Researcher: The target is a GIY-YIG nuclease family protein from Actinomycetes: MRVKVLQEGPLFKFSDWPNDLVPDIAIGVYTVWHGDMLLYAGMSGRELRPEQLEIQPGQPRKPQGLWTRLRAHASGRRSGDQFNVYICDRLVIPTLTPEQQADLGRGHLSLDQLTRDYIRKHLGYRFLTCTSASKAREIESVVRAGGLRAGPPYLNPLRGPVLGLAVGLESDVVDVESPVMKPG

The starting binder is a nanobody, numbered sequentially: QVQLVESGGGLVQAGGSLRLSCAASGFTSSDEEMRWYRQAPGKEREWVAAISDDGGQTYYADSVKGRFTISRDNAKNTVYLQMNSLKPEDTAVYYCNVQDIYSGSSNSKYWGQGTQVTVSA

Here is the predicted structure of the unmutated complex.
């Protein structure tokens, strides 16, 4: 099953970013790892339409989807990137020395740079591409629920806040029908 | 120093039940997510169940849903795994785990020594 690639596939280091194996325009799911510990799972490319996934000769193409999401994570910038906020809050800030705290206050040190350094030094990722956002969301949901041998990711909220949580009508139809019903 | 001690394993016939315990010391377990993993001979360790710090959220691998129940008693710093309707494929060494993600450390240093569960056909 393709979901297993997110644990058993090639592990790419953030220190090696950029990565030519990540398509410039793609919908997909990724996992972030510290050694064997699954820290985070996400998806990207929700806004992409099928026609945008096709290569258009002669037209300029801006990266979109997986590429831009992983680039943002590799940058360590917390603004607009919840993963970087989690890394900083949970893994960087608890290790700060009093001297580092003082340097942050003086503007001599940056949390974004410390977050980038942590990510590049310690973390790797795996990914897979999908032909639709609904499939990517399904795979992400499985991973976040503990579908990989490593168990659920440590940094994602458990199940996350769910708007309209369990309105009571869902059975187990998560596959094909989800793309029609979920505008994204 | 964190120490985790699993107990309650044993030999049981298929369809039987066992209750595993994991006693924690060296930290207050009430502040940490606790997990059970298992490792069958010749296989890689796999996640079985997780419970949130306050016990309000529980999660299970598909292979054990409906048969296993994780719980915790924070006053005793102990996590439990009730295993019902056991099958021969549940045979494994069972480990409890806590991950100190705040230190940025890898996960393997917070494992117990394990307790053997053997389910005979």
């Amino acid at each position: 099953m393709r979901v297993k690639v997110l644990q058993e596939g090639p592990l790419f280091k953030f220190s090696d970013w950029p990565n030519d194996l990540v398509p410039d325009i793609a919908i997909g799911v990724y996992t972030v790892w510290h050694g064997d510990m699954l820290l985070y799972a996400g998806m990207s490319g929700r806004e992409l339409r099928p026609e945008q996934l096709e290569i258009q000769p002669g037209q300029p193409r801006k990266p979109q989807g997986l590429w831009t999401r992983l680039r943002a994570h590799a940058s360590g910038r917390r603004s607009g990137d919840q993963f970087n906020v989690y890394i900083c809050d949970r893994l960087v800030i608890p290790t700060l020395t009093p001297e580092q705290q003082a340097d942050l206050g003086r503007g001599h040190l940056s949390l974004d740079q410390l977050t980038r350094d942590y990510i590049r030094k310690h973390l790797g990722y795996r990914f897979l591409t999908c032909t639709s956002a609904s499939k990517a969301r399904e795979i992400e949901s499985v991973v976040r629920a503990g579908g990989l041998r490593a168990g659920p990711p440590y940094l994602n909220p458990l199940r996350g806040p769910v708007l309209g949580l369990a309105v009571g009508l869902e059975s187990d139809v998560v596959d094909v029908e989800s793309p029609v019903m979920k505008p994204g | 120093q964190v120490q985790l001690v699993e107990s309650g394993g044993g030999l049981v016939q298929a369809g039987g039940s066992l209750r595993l315990s994991c006693a924690a010391s060296g930290f207050t377990s009430s502040d940490e997510e606790m997990r059970w993993y298992r490792q069958a001979p010749g296989k890689e360790r796999e996640w079985v169940a997780a419970i949130s710090d306050d016990g309000g959220q529980t999660y299970y691998a598909d292979s054990v849903k409906g048969r296993f129940t994780i719980s915790r008693d924070n006053a005793k710093n102990t996590v439990y795994l009730q295993m019902n309707s056991l099958k021969p494929e549940d045979t494994a060494v069972y480990y409890c785990n806590v991950q100190d993600i705040y230190s940025g450390s890898s996960n393997s240093k917070y494992w117990g020594q394990g307790t053997q569960v053997t389910v005979s056909a």

Modeller: All structures and mutation effects here are computed predictions, not measurements.

Researcher: What does the first round's mutation, R35W in the binder's CDR1, do?

Modeller: It is expected to reduce affinity sharply. The arginine hydrogen-bonds to the backbone of target A150 and P152 and to Y154, while lying against P152 and Y154. With tryptophan, no reliable complex emerges. A rigid indole with a single donor probably cannot reproduce that spread of hydrogen bonds.

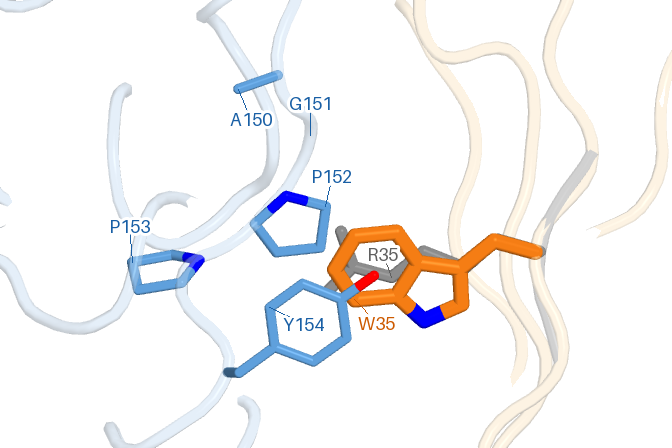
R35W near target A150, P152 and Y154, with the old side chain gray, the new one orange and target residues blue. These views use one predicted model apiece and draw its polar contacts as dashes; only those that persist from model to model count as bonds in the text.

Researcher: What about Y102D, in CDR3?

Modeller: Computed binding goes down a long way. The tyrosine rests against the target's helical residues R90 and P94, whereas the aspartate variant has no dependable placement. A negative charge might seem suited to R90, but the ring's broad surface appears to matter more.

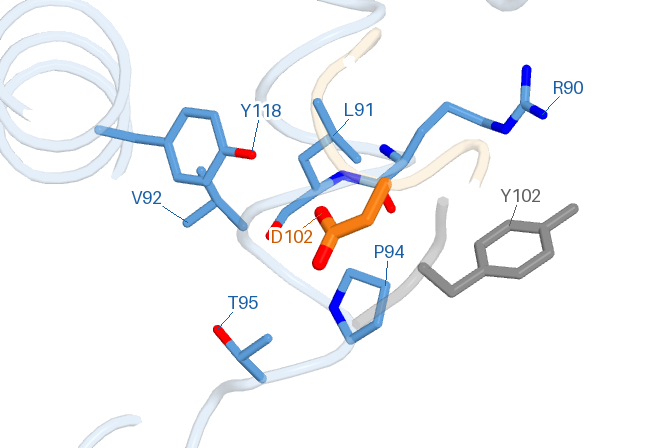
Y102D beside target R90, L91 and P94.

Researcher: And its neighbour, with I101G?

Modeller: That variant is predicted to bind much worse. Isoleucine sits against target Y154, and without it the binding mode is uncertain. Glycine removes the nonpolar side chain and may also loosen CDR3.

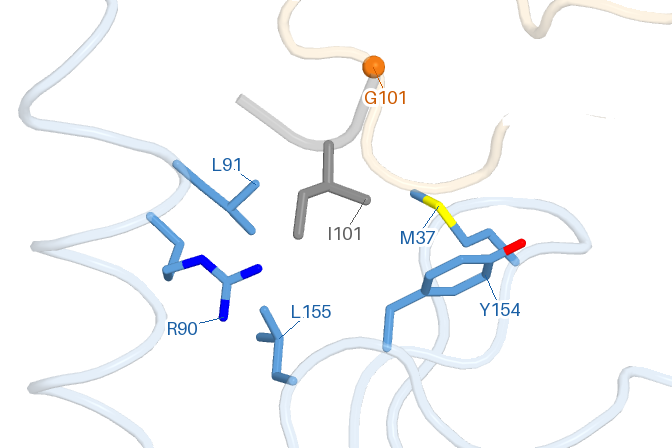
I101G with target M37, R90 and Y154.

Researcher: How does S52I fare, in CDR2?

Modeller: Predicted affinity decreases steeply. The serine only grazes target L158, and the variant cannot be placed with confidence. So faint a contact does not explain the loss, though a bulkier, branched side chain might crowd its surroundings.

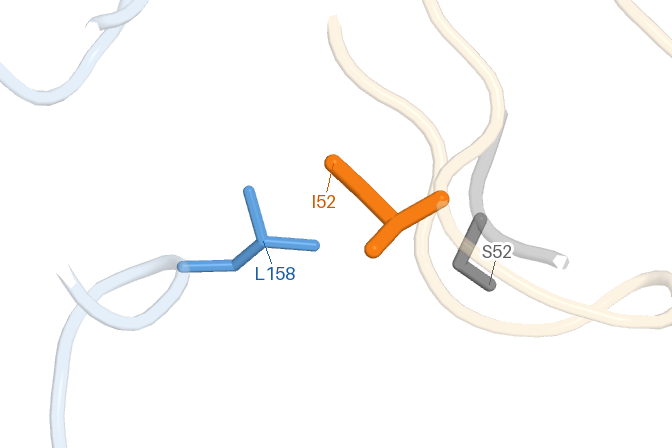
S52I next to target L158.

Researcher: What happens when I101P and S105K enter CDR3 together?

Modeller: The pair is predicted to diminish binding greatly. In the baseline, I101 meets target Y154 and S105 just brushes target H34; afterwards there is no trustworthy arrangement. Proline restricts the backbone and lysine adds length and charge, so either could be responsible.

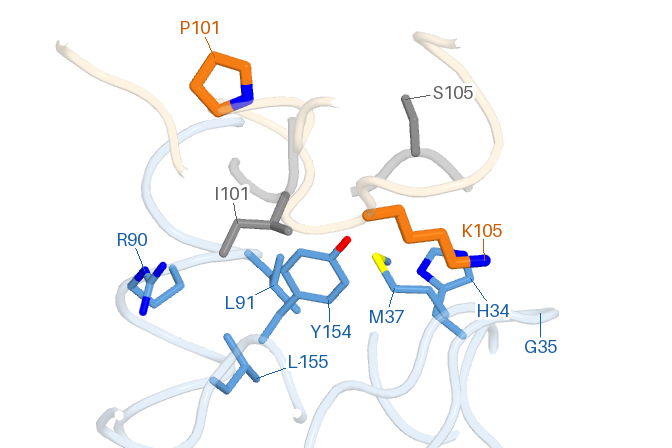
I101P and S105K near target H34, M37 and Y154.

Researcher: What does R35L do in CDR1?

Modeller: Computed binding goes down, and the complex is again poorly defined. Leucine could offer nonpolar surface to target P152 and Y154, but its side chain makes none of arginine's hydrogen bonds. As with tryptophan, that suggests hydrophobic contact alone is insufficient here.

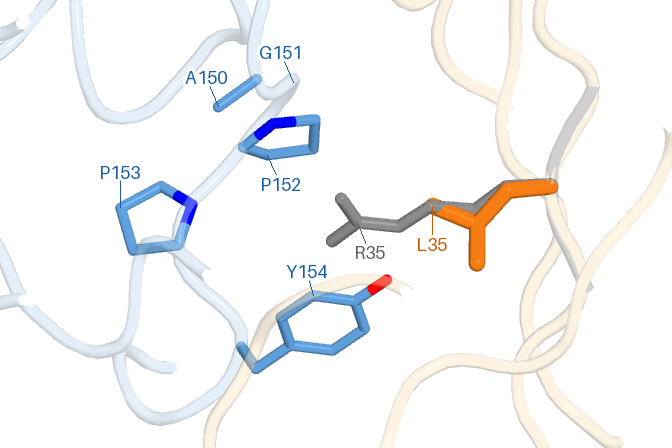
R35L facing target A150, P152 and Y154.

Researcher: The next round combines N97T and G104D, both in CDR3. What follows?

Modeller: Together they are expected to reduce affinity substantially. Binder N97 hydrogen-bonds to target Y154, and the backbone of G104 to target H34, but the variant has no clear fit. Threonine may not reach its partner, or aspartate may disfavor a turn that glycine allows. The two effects cannot be separated.

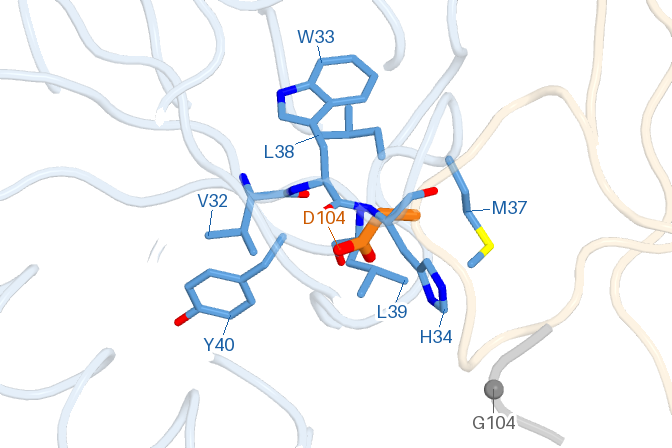
G104D near target H34, M37 and L39.

Researcher: And R35M in CDR1 with Y102W in CDR3?

Modeller: Predicted affinity decreases heavily. Neither arginine's bonds to the target loop nor tyrosine's contacts with target R90 and P94 can be followed into a credible structure. Methionine lacks arginine's donors, consistent with the earlier losses at 35, so this says little about tryptophan at 102 alone.

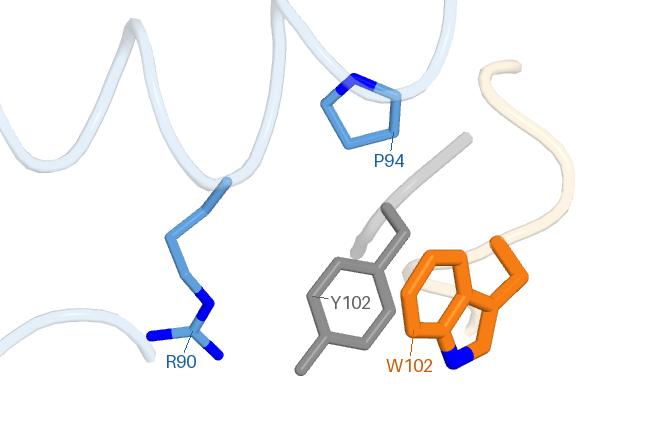
Y102W beside target R90 and P94.

Researcher: How about S105G with N107L, in CDR3?

Modeller: This pair is expected to enhance affinity, and it becomes the baseline. N107 has no persistent target contact, whereas leucine settles against M37 on a target strand, a plausible hydrophobic match. Position 105 trades a light touch on target H34 for one on L91. Neither mutation can take sole credit.

Elsewhere, binder E33 and R35 gain hydrogen bonds to the backbone of target L158 and P153, respectively, and binder Y37 gains one to Y154. R35 loses its bond to target A150 and its packing with P152, and binder E44 stops packing against target R149.

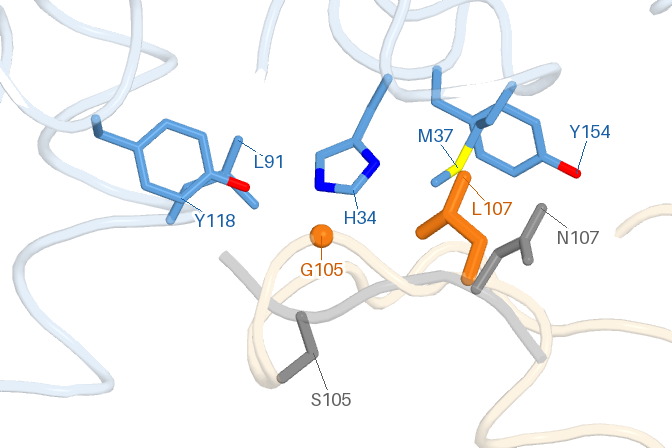
S105G and N107L with target H34, M37 and L91.

Researcher: From that baseline, what do T58G in CDR2 and L107T in CDR3 do?

Modeller: The variant is predicted to bind far worse, with no well-defined complex. T58 has no lasting target contact, while L107 lies against target M37. Shorter, more polar threonine may give up that contact, but glycine could also destabilize the binder around CDR2.

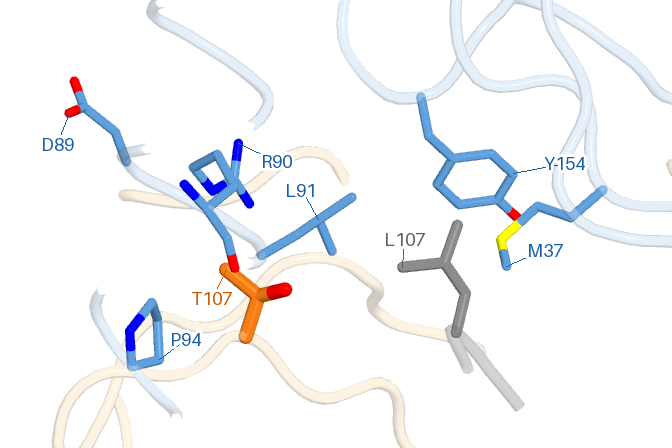
L107T near target M37, R90 and L91.

Researcher: What about K109S, toward the end of CDR3?

Modeller: Computed binding goes up, so S109 is carried forward. Neither lysine nor serine makes a consistent target contact, leaving no direct explanation. Elsewhere, binder R35 regains its packing with target P152 and its hydrogen bonds to A150 and Y154, while the three hydrogen bonds gained with S105G and N107L disappear. The effect may be indirect, through loop shape or charge.

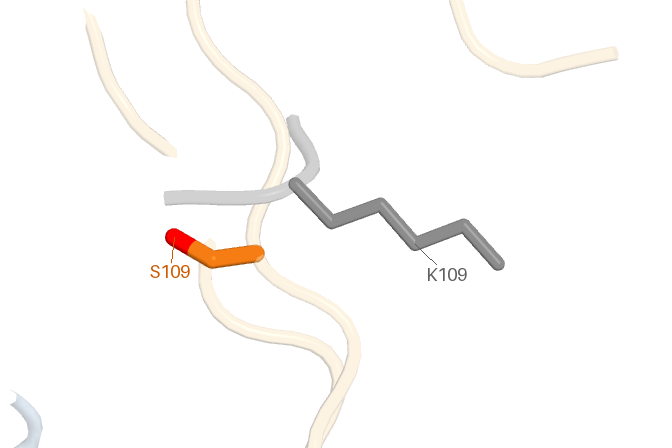
K109S, with no target residue close enough to draw.

Researcher: How does Y59D fare, in CDR2?

Modeller: It is predicted to diminish binding severely. In the baseline, tyrosine hydrogen-bonds to the backbone of target L158 and nestles against L158 and L163. The aspartate variant cannot be positioned reliably. A short, charged side chain is probably a poor partner for two leucines and a backbone carbonyl, even with target R159 nearby.

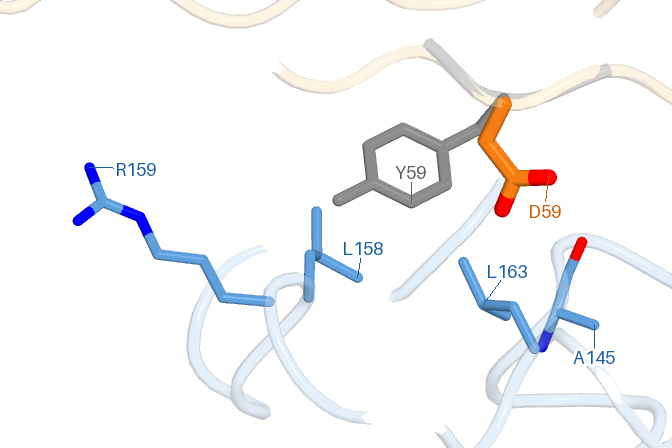
Y59D among target L158, R159 and L163.

Researcher: And Q99V, in CDR3?

Modeller: Predicted affinity increases, making this the new baseline. Glutamine and valine both lie against target M37 and Y154, so the partners stay the same. Compact, nonpolar valine likely suits these largely hydrophobic neighbours better than an amide does. Meanwhile, binder L107 picks up target L39, and binder I101 loses contact with M37.

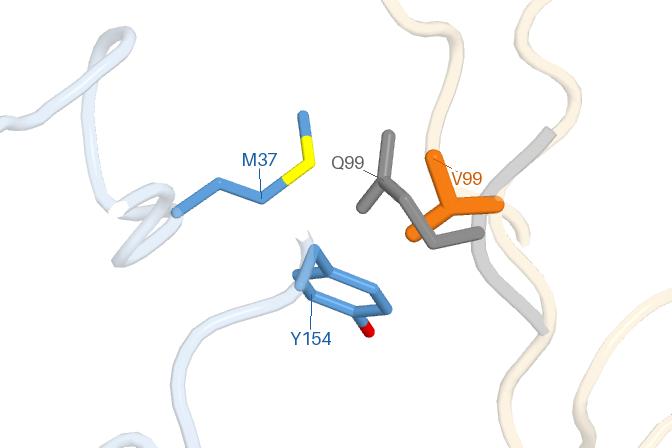
Q99V against target M37 and Y154.

Researcher: What does R35V do in CDR1 on this baseline?

Modeller: It is expected to reduce affinity drastically. Arginine still bonds to the backbone of target A150 and P152 and leans on P152 and Y154; valine leaves the docking unresolved. Like the other replacements here, it lacks the guanidinium group that appears to hold this loop.

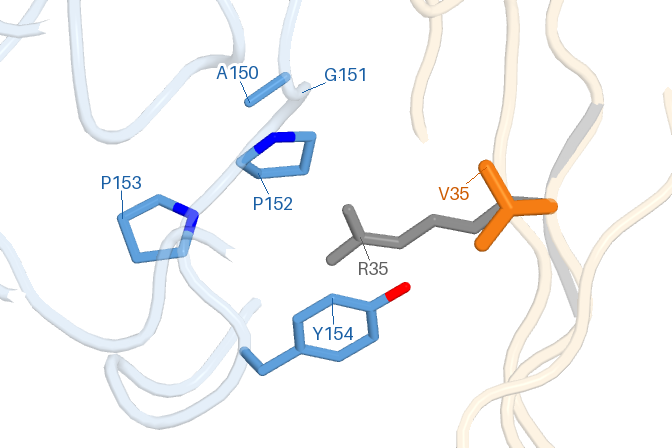
R35V facing target A150, P152 and Y154.

Researcher: What about Q57W in CDR2 together with S109V in CDR3?

Modeller: Computed binding goes down, so the baseline stays. Q57 has no regular partner, while tryptophan lies along target R159, G160 and P161. Position 109 only skims target M37, as either serine or valine. Binder D53 gains a salt bridge to target R159, but the backbone of binder G105 loses its hydrogen bond to target Y118. The added contacts may come at the expense of CDR3's fit, though neither mutation can be singled out.

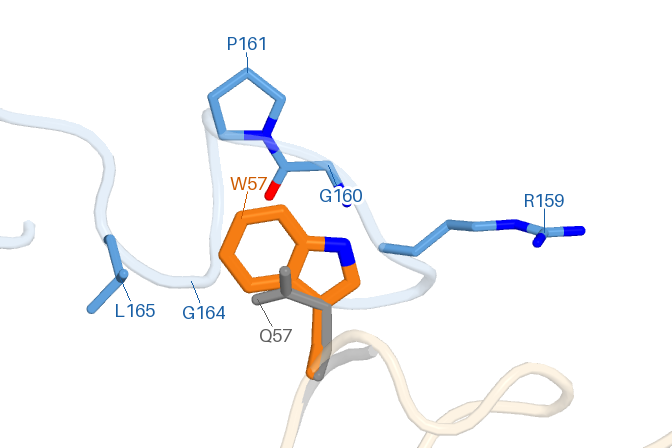
Q57W along target R159, G160 and P161.

Researcher: Which design is best overall, and what does this target want?

Modeller: The best carries Q99V, S105G, N107L and K109S. It is predicted to bind far better than the start, with a confidently modelled interface: QVQLVESGGGLVQAGGSLRLSCAASGFTSSDEEMRWYRQAPGKEREWVAAISDDGGQTYYADSVKGRFTISRDNAKNTVYLQMNSLKPEDTAVYYCNVVDIYSGGSLSSYWGQGTQVTVSA

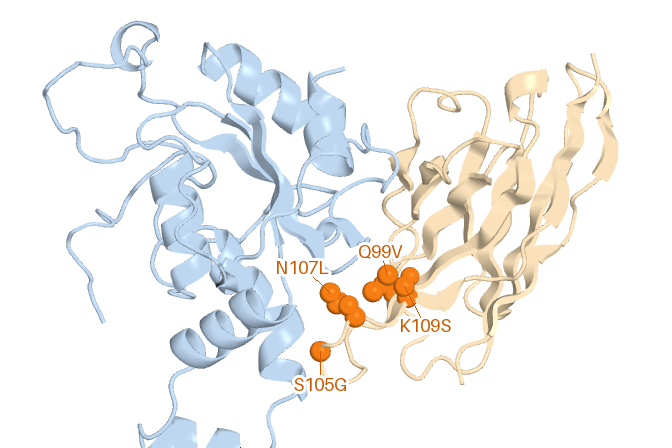
The final complex, with the target pale blue, the binder pale orange and the mutated side chains as orange spheres.

The predictions favor a binder that combines hydrogen bonds to the target's loop backbone with nonpolar packing nearby. Binder R35 supplies bonds to target A150 and P152, and binder N97 one to Y154. Framework residues contribute too, though none is varied here: Y37 bonds to target A150, W47 covers G146, G151 and P152 and pairs its backbone with R149, and E44 and E46 flank R149.

In CDR3, the predictions favor compact, nonpolar V99 against target M37 and Y154, and L107 against H34, M37, L39 and L91. Leucine comes paired with G105, whose backbone bonds to target Y118. Binder I101 and Y102 provide packing against target R90 and P94, respectively, and Y59 in CDR2 offers both a ring and a hydrogen bond to target L158. Serine is preferred to lysine at 109, for unclear reasons.

They argue against hydrophobic replacements for R35, aspartate at 59 or 102, glycine at 101 and isoleucine at 52. Extra contacts, like those of W57, do not by themselves guarantee better predicted binding.